Side-chain swaps in a minibinder against an Aliarcobacter L,D-transpeptidase

The target is an L,D-transpeptidase family protein from Aliarcobacter.

Target sequence: MEKYLENKNVDYGFYETKEYVIVAQKNNKEMSVFAKNGDDFKKISKDNMIIGEKAGDKYLEGDKKTPEGSYDLVQKRTGLDQFYGPLALVTSYPNNFDQSLNKKGHGIWIHGMPLNGDRENYTQGCLALNNEKLKELEKNIDYKKTVLITSGDEFKKAKKKI

Starting binder: DEMLDKARDLIRKFNSRIPSSPEMDVVRRQLKRFEKRLEEAVEKGQEIRALHFYVQLKILANGYLR

Predicted starting complex, target first:
Amino acid sequence: MEKYLENKNVDYGFYETKEYVIVAQKNNKEMSVFAKNGDDFKKISKDNMIIGEKAGDKYLEGDKKTPEGSYDLVQKRTGLDQFYGPLALVTSYPNNFDQSLNKKGHGIWIHGMPLNGDRENYTQGCLALNNEKLKELEKNIDYKKTVLITSGDEFKKAKKKI
Amino acid sequence: DEMLDKARDLIRKFNSRIPSSPEMDVVRRQLKRFEKRLEEAVEKGQEIRALHFYVQLKILANGYLR
């Protein structure tokens, strides 16, 4: 922790070279996608998602919680079991910051819904979207130039004044 | 701003509950850097940068407050 903090760029996980940002708000179960527009980002979509069964930040493997933080999308997977829908985007959880806090677990994806049948309205920790919305999201971004920010708190405009 | 207020509350809570030590002073300095970056992002209306720094600050503080 101490060594990581001393050598860490304070902008970790959010660089000026990112073209897309996905904001996953756990409090209202919404996933919003933003595309770079000049020196800022413009919202291009907002969809409902389902997340881990248990509230709070993830610390342990199997705790059924969706991790909070800023994550790269490191791989696109297809040809998955039908339960996961048409594709998955693999997150970098646990990233270096998470590991410095001794967080455990793996296999946190953005994925779809079962192609055959229904599922519960919660996951084991992954972030799941409607299949058509997931396909639109994947088509409309470059996942290699995207950061996912997951938060347990409400996201508001920072420039509000008066 | 709501995020900035929550961040300042977390830092006050951290300072109240976590004793001073060389190791924890490093953590306190990083919390203050995140707060400063958050404040700057809020002033510039950079919503996503603000969210990023708020989330990092919250995770760091709660890593010791849980």

All structures and binding outcomes here were predicted by computer rather than measured.

1. The binder's p.Phe34His swap, in helix 2, was predicted to loosen its hold greatly. Phenylalanine had packed against target Val10, and histidine did too, so the contacts alone did not explain the drop. The smaller, more polar ring was probably a poorer partner for a hydrophobic valine.

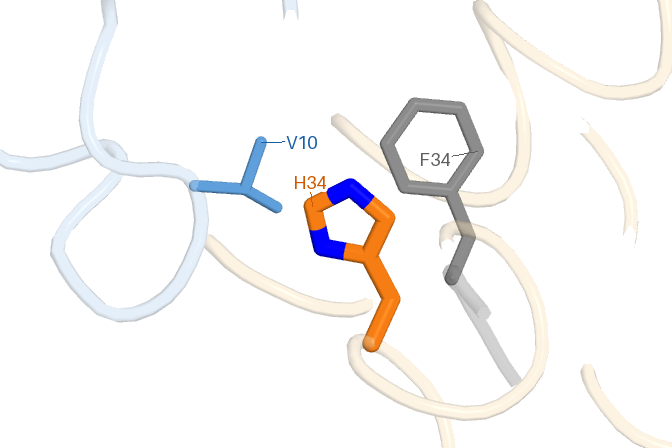
Binder p.Phe34His beside target Val10, with the old side chain gray, the new one orange and target residues blue. Throughout, dashed lines are the polar contacts of just the one model drawn; some don't hold up in repeat predictions, and the text doesn't count them.

2. With p.Leu51Ile in binder helix 3, the complex was expected to form less readily. Leucine had reached target Val23, Ile149 and Phe155, whereas isoleucine kept only Phe155, which binder Met3 and Tyr54 now also met in place of Glu47. Branching closer to the backbone apparently left the side chain short of the two strand residues.

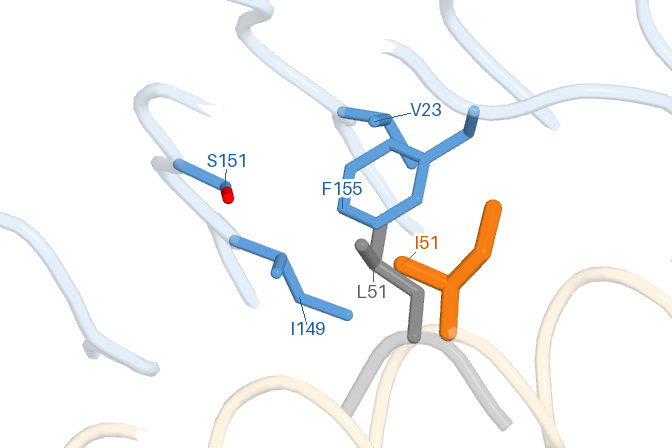
Binder p.Leu51Ile with target Val23, Ile149, Ser151 and Phe155.

3. On the prediction, p.Lys58Phe in helix 3 made binding far weaker. Lysine had formed salt bridges with Glu68 and Asp153, both on target loops, and the variant could not be placed reliably on the target. A bulky, uncharged ring likely had little to offer two carboxylates.

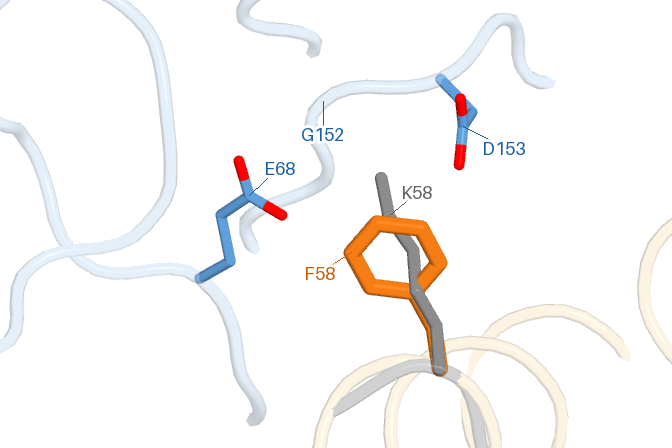
Binder p.Lys58Phe, overlaid on the earlier design's pose, with target Glu68, Gly152 and Asp153.

4. Binding-wise, the p.Gln46Ser variant was essentially unchanged in the model. Neither residue made a lasting target contact from this binder loop, so shortening the polar side chain presumably cost nothing. The working design kept glutamine.

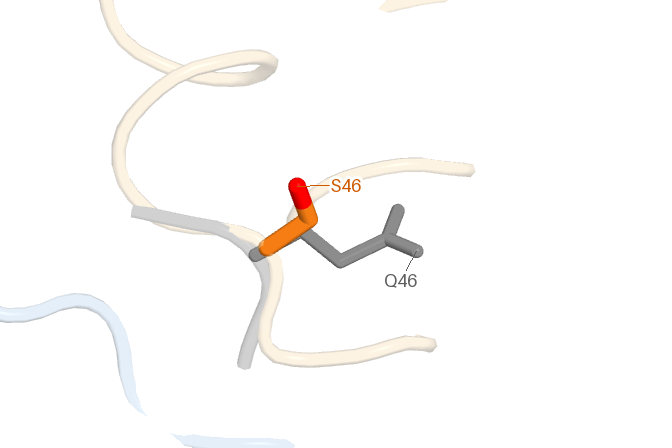
Binder p.Gln46Ser, with no target residue near enough to draw.

5. Versus the working design, p.Ile59Met in helix 3 was predicted to bind about equally well. Isoleucine had rested on target Glu68 and Phe97, while methionine rested on Gly69 and Phe97. A flexible hydrophobic chain seemed able to cover the same aromatic ring, but with no gain it was not kept.

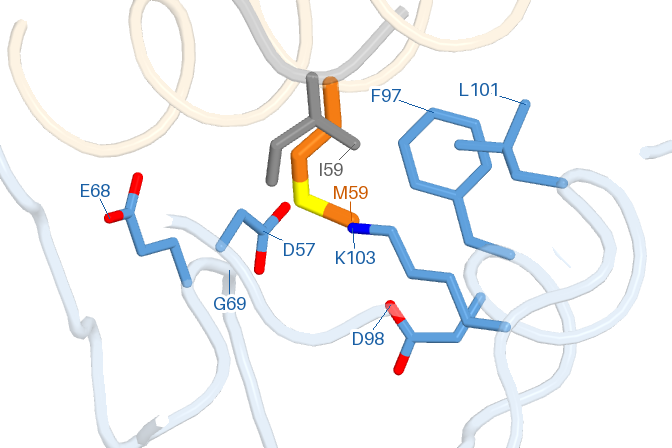
Binder p.Ile59Met among target residues including Glu68, Gly69 and Phe97.

6. Swapping in p.Gly63Leu, further along helix 3, gave a much looser computed hold. Glycine had only grazed target Tyr59 and Leu101, and leucine packed against Leu101. That looks like a good hydrophobic pairing, but the added bulk may have kept the helix from settling close to the target.

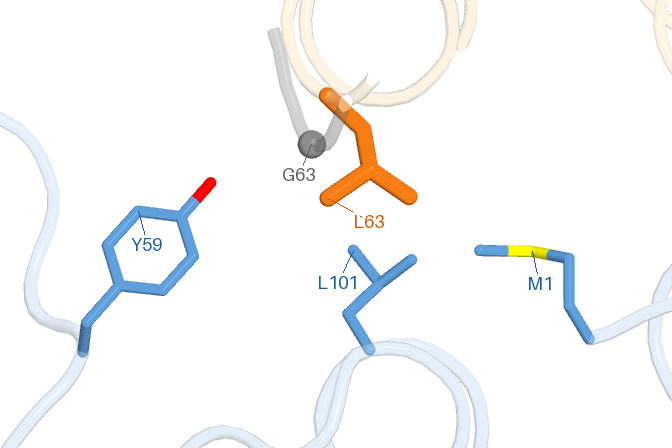
Binder p.Gly63Leu with target Met1, Tyr59 and Leu101.

7. A binder carrying p.Lys58His was predicted to form its complex less readily. Both salt bridges, to target Glu68 and Asp153, disappeared, and histidine merely brushed Asp153. It is shorter than lysine and mostly neutral at physiological pH, so this result and the phenylalanine one both pointed to a need for reach and positive charge.

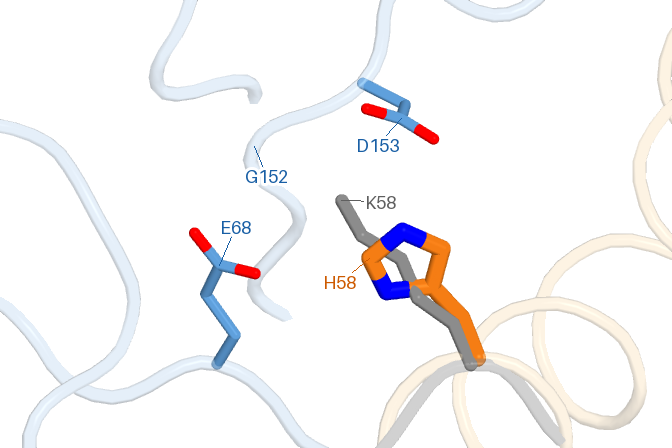
Binder p.Lys58His with target Glu68, Gly152 and Asp153.

8. The calculation made binding far weaker with p.Ile59Trp. Where isoleucine had fitted against target Glu68 and Phe97, tryptophan left the binder without a trustworthy docked position. Since methionine had been tolerated, the likely trouble was the size and rigidity of the indole.

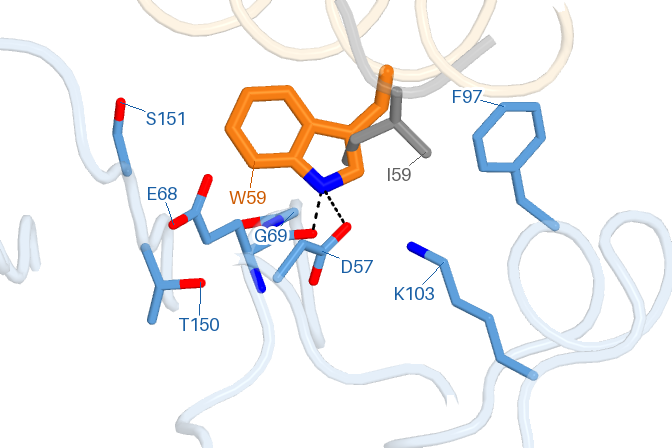
Binder p.Ile59Trp among target residues including Glu68, Gly69 and Phe97.

9. Predicted binding of the p.Gln56Ile variant was about unchanged. Both side chains lay against target Phe97 from helix 3, and binder Gln30 picked up a hydrogen bond to the backbone of target Leu5. Making this contact more hydrophobic brought no evident benefit, so glutamine stayed.

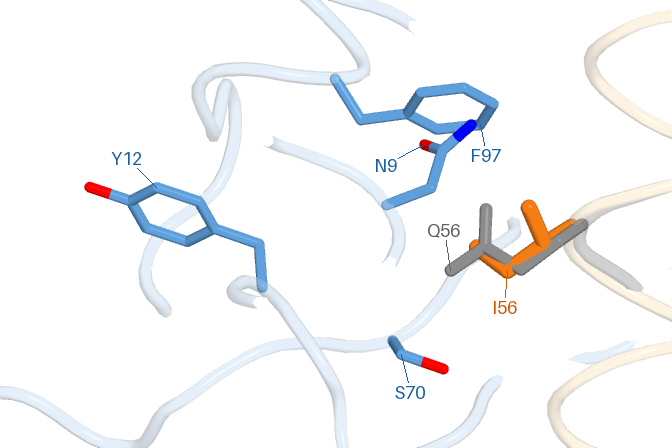
Binder p.Gln56Ile with target Asn9, Tyr12, Ser70 and Phe97.

10. Against the working design, still the starting sequence, p.Lys6His in helix 1 bound worse in the model. Lysine had just reached target Asp153, while histidine had no persistent contact. Even a loosely placed positive charge may have helped near that aspartate, and new packing between binder Tyr64 and target Met1 did not compensate.

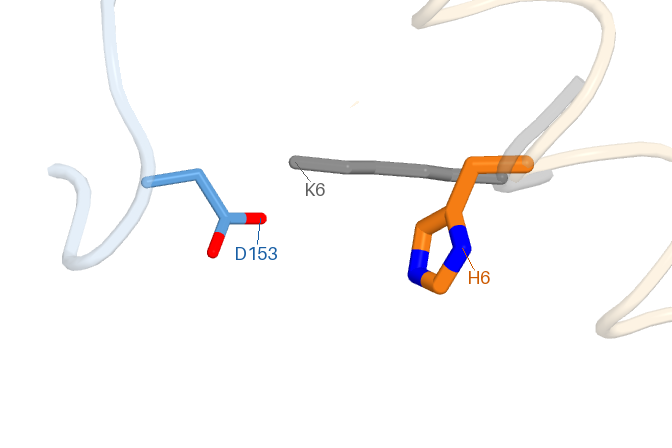
Binder p.Lys6His with target Asp153.

11. The p.Met24Lys swap in helix 2 tightened the predicted hold. Methionine had no regular partner on the target, but lysine formed a salt bridge with target Glu2. Binder Val27 also met Glu2, and binder Leu60 and Tyr64 packed on target Met1. The added charge plausibly helped engage the start of the target chain, and this variant became the working design.

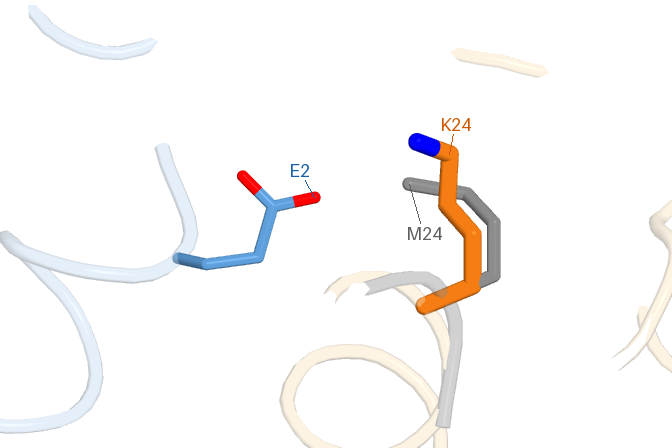
Binder p.Met24Lys with target Glu2.

12. Once p.Ile59Val was added, the complex was expected to form more readily, and the swap was carried forward alongside Lys24. Valine kept isoleucine's contacts with target Glu68 and Phe97, and neighboring binder Lys58 gained packing against target Asp153. Dropping one methyl group may have let helix 3 seat better, consistent with tryptophan's poor showing. However, Lys24 lost its salt bridge, and binder Val26 and Val27 lost contacts with target Leu5 and Glu2, so those interactions looked dispensable.

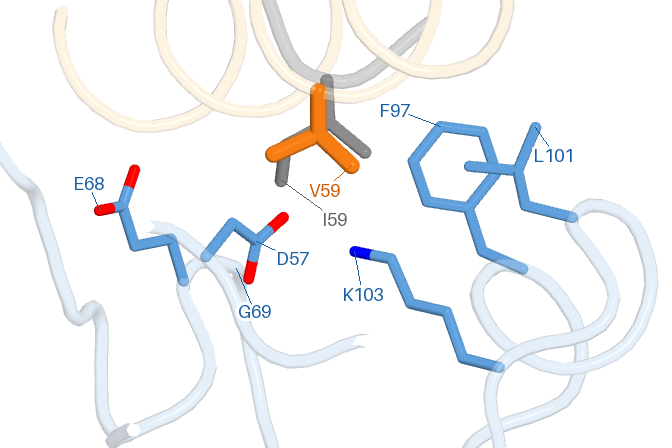
Binder p.Ile59Val among target residues including Glu68 and Phe97.

13. On this prediction, p.Gln56Thr made binding no different to speak of, and it was not adopted. Threonine packed on target Phe97, as glutamine and isoleucine had. The position seemed indifferent to polarity and branching among these three, perhaps because each covered enough of the ring.

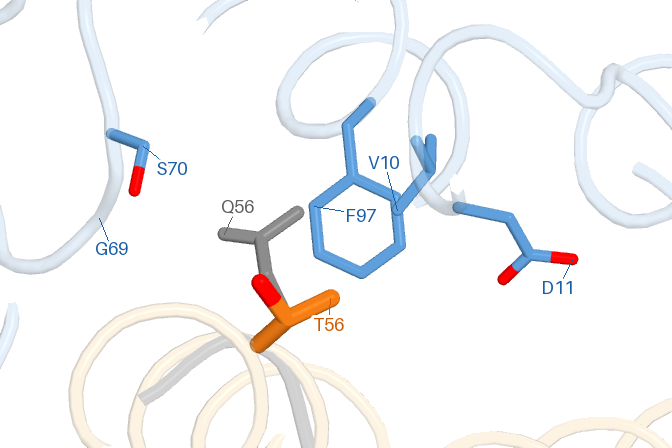
Binder p.Gln56Thr with target residues including Ser70 and Phe97.

14. In computed binding, the p.Lys6Arg variant was roughly level with the working design. Arginine turned lysine's glancing contact with target Asp153 into a salt bridge. Taken with the histidine result, this suggested that keeping a long, positive side chain mattered more than forming that bridge. Lysine was retained.

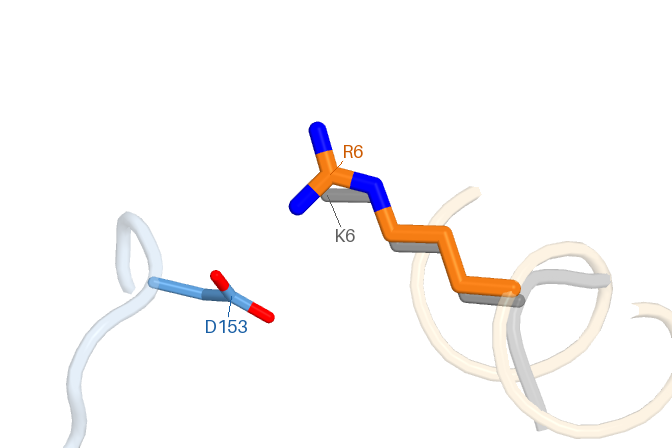
Binder p.Lys6Arg with target Asp153.

15. Compared with the working design, p.Ile48Tyr in helix 3 was predicted to bind far worse. Isoleucine had nestled among the target's Tyr15, Val21, Phe34, Phe41 and Phe155. Tyrosine kept the three phenylalanines, traded Val21 for Val23 and made a backbone hydrogen bond to Tyr15, while binder Val55 lost touch with target Ser151. The long, hydroxyl-tipped ring probably fitted this hydrophobic pocket badly and shifted the helix.

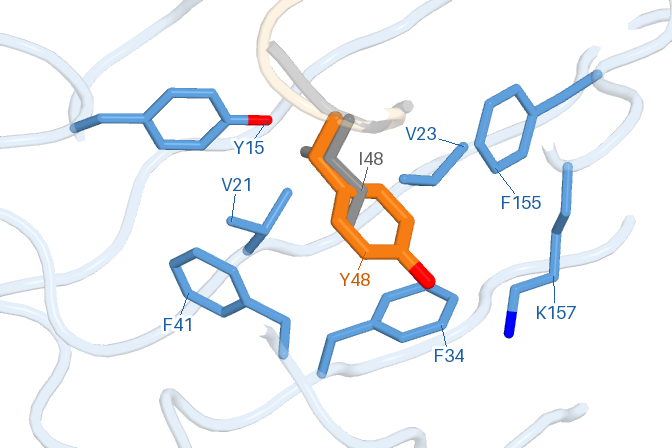
Binder p.Ile48Tyr with target residues including Tyr15, Val21, Val23, Phe34, Phe41 and Phe155.

16. Changing the binder by p.Phe34Tyr left its modelled hold about where it was. In the working design, phenylalanine now lay against target Asp11 and Phe97. Tyrosine lay against Val10 instead, and the bridge from binder Lys24 to target Glu2 returned. Given the histidine result, a six-membered aromatic ring seemed to matter more than its exact partner. Phenylalanine stayed.

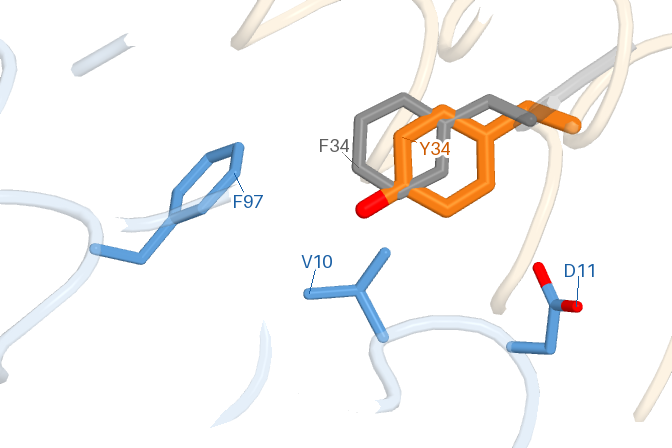
Binder p.Phe34Tyr with target Val10, Asp11 and Phe97.

17. With p.His52Tyr in helix 3, the complex was predicted to form about as readily. Histidine had hydrogen-bonded to target Ser70 and the backbone of Val10. Tyrosine kept the backbone bond and packed on Gly13, Phe14, Tyr15 and Ser70. The wider packing may have offset the lost serine bond, and the swap was not taken up.

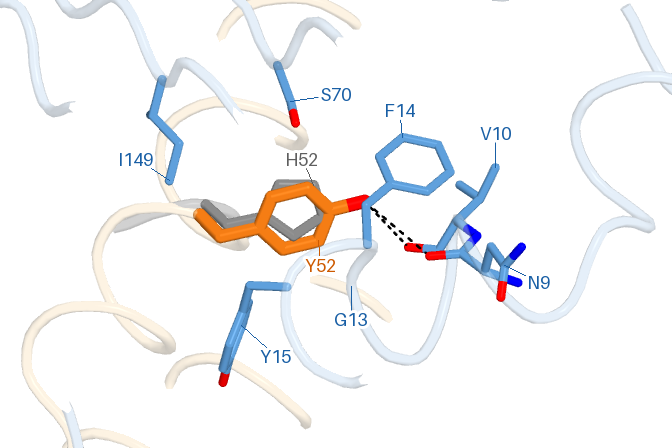
Binder p.His52Tyr with target residues including Val10, Gly13, Phe14, Tyr15 and Ser70.

18. By the prediction, p.Val26Glu in helix 2 made little difference to binding. Valine had no consistent target contact in the working design, and glutamate found none either, although binder Lys58 lost its packing on target Asp153. The new charge probably remained in solvent, and valine was kept.

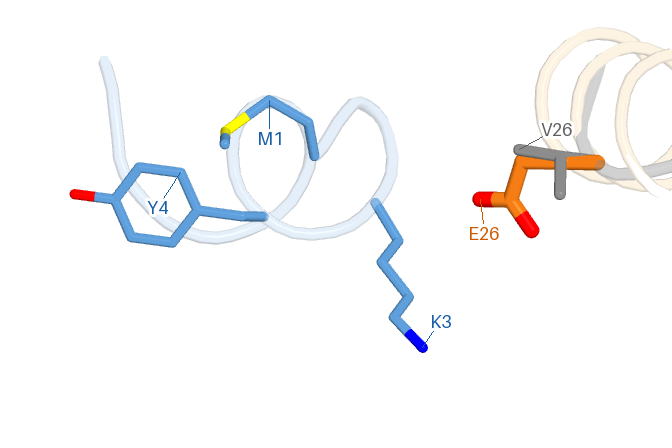
Binder p.Val26Glu with target Met1, Lys3 and Tyr4.

The best design overall was variant 12, carrying p.Met24Lys and p.Ile59Val. It was predicted to bind far better than the starting binder, with a confidently modelled interface.

Final binder: DEMLDKARDLIRKFNSRIPSSPEKDVVRRQLKRFEKRLEEAVEKGQEIRALHFYVQLKVLANGYLR

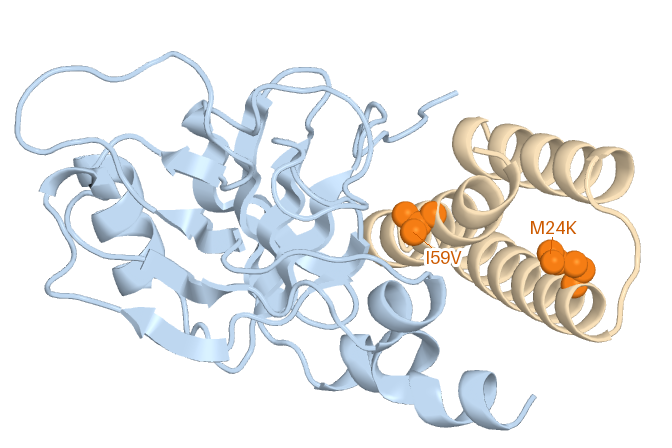
The final complex, with the target pale blue, the binder pale orange and the side chains that differ from the start as orange spheres.

The predictions favored a binder anchored mainly by helix 3, with closely fitting aliphatic side chains: Ile48 in the pocket around target Val21, Phe34 and Phe41, Leu51 reaching target Val23, Ile149 and Phe155, and a small Val59 against target Phe97. Around these, binder Glu47 paired with target Lys157 and binder Tyr54 hydrogen-bonded to target Asp153, though neither was varied.

They also favored long, positive side chains near target Asp153, namely lysine at binder position 58 and lysine or arginine at 6. Lysine was preferred to methionine at 24, although its salt bridge came and went. Phenylalanine or tyrosine suited binder position 34, and histidine or tyrosine suited 52, while 26, 46 and 56 tolerated the swaps tried. Predicted binding suffered with bulky aromatics at binder positions 48, 58 and 59, isoleucine at 51, leucine in place of Gly63, and histidine at 6, 34 or 58.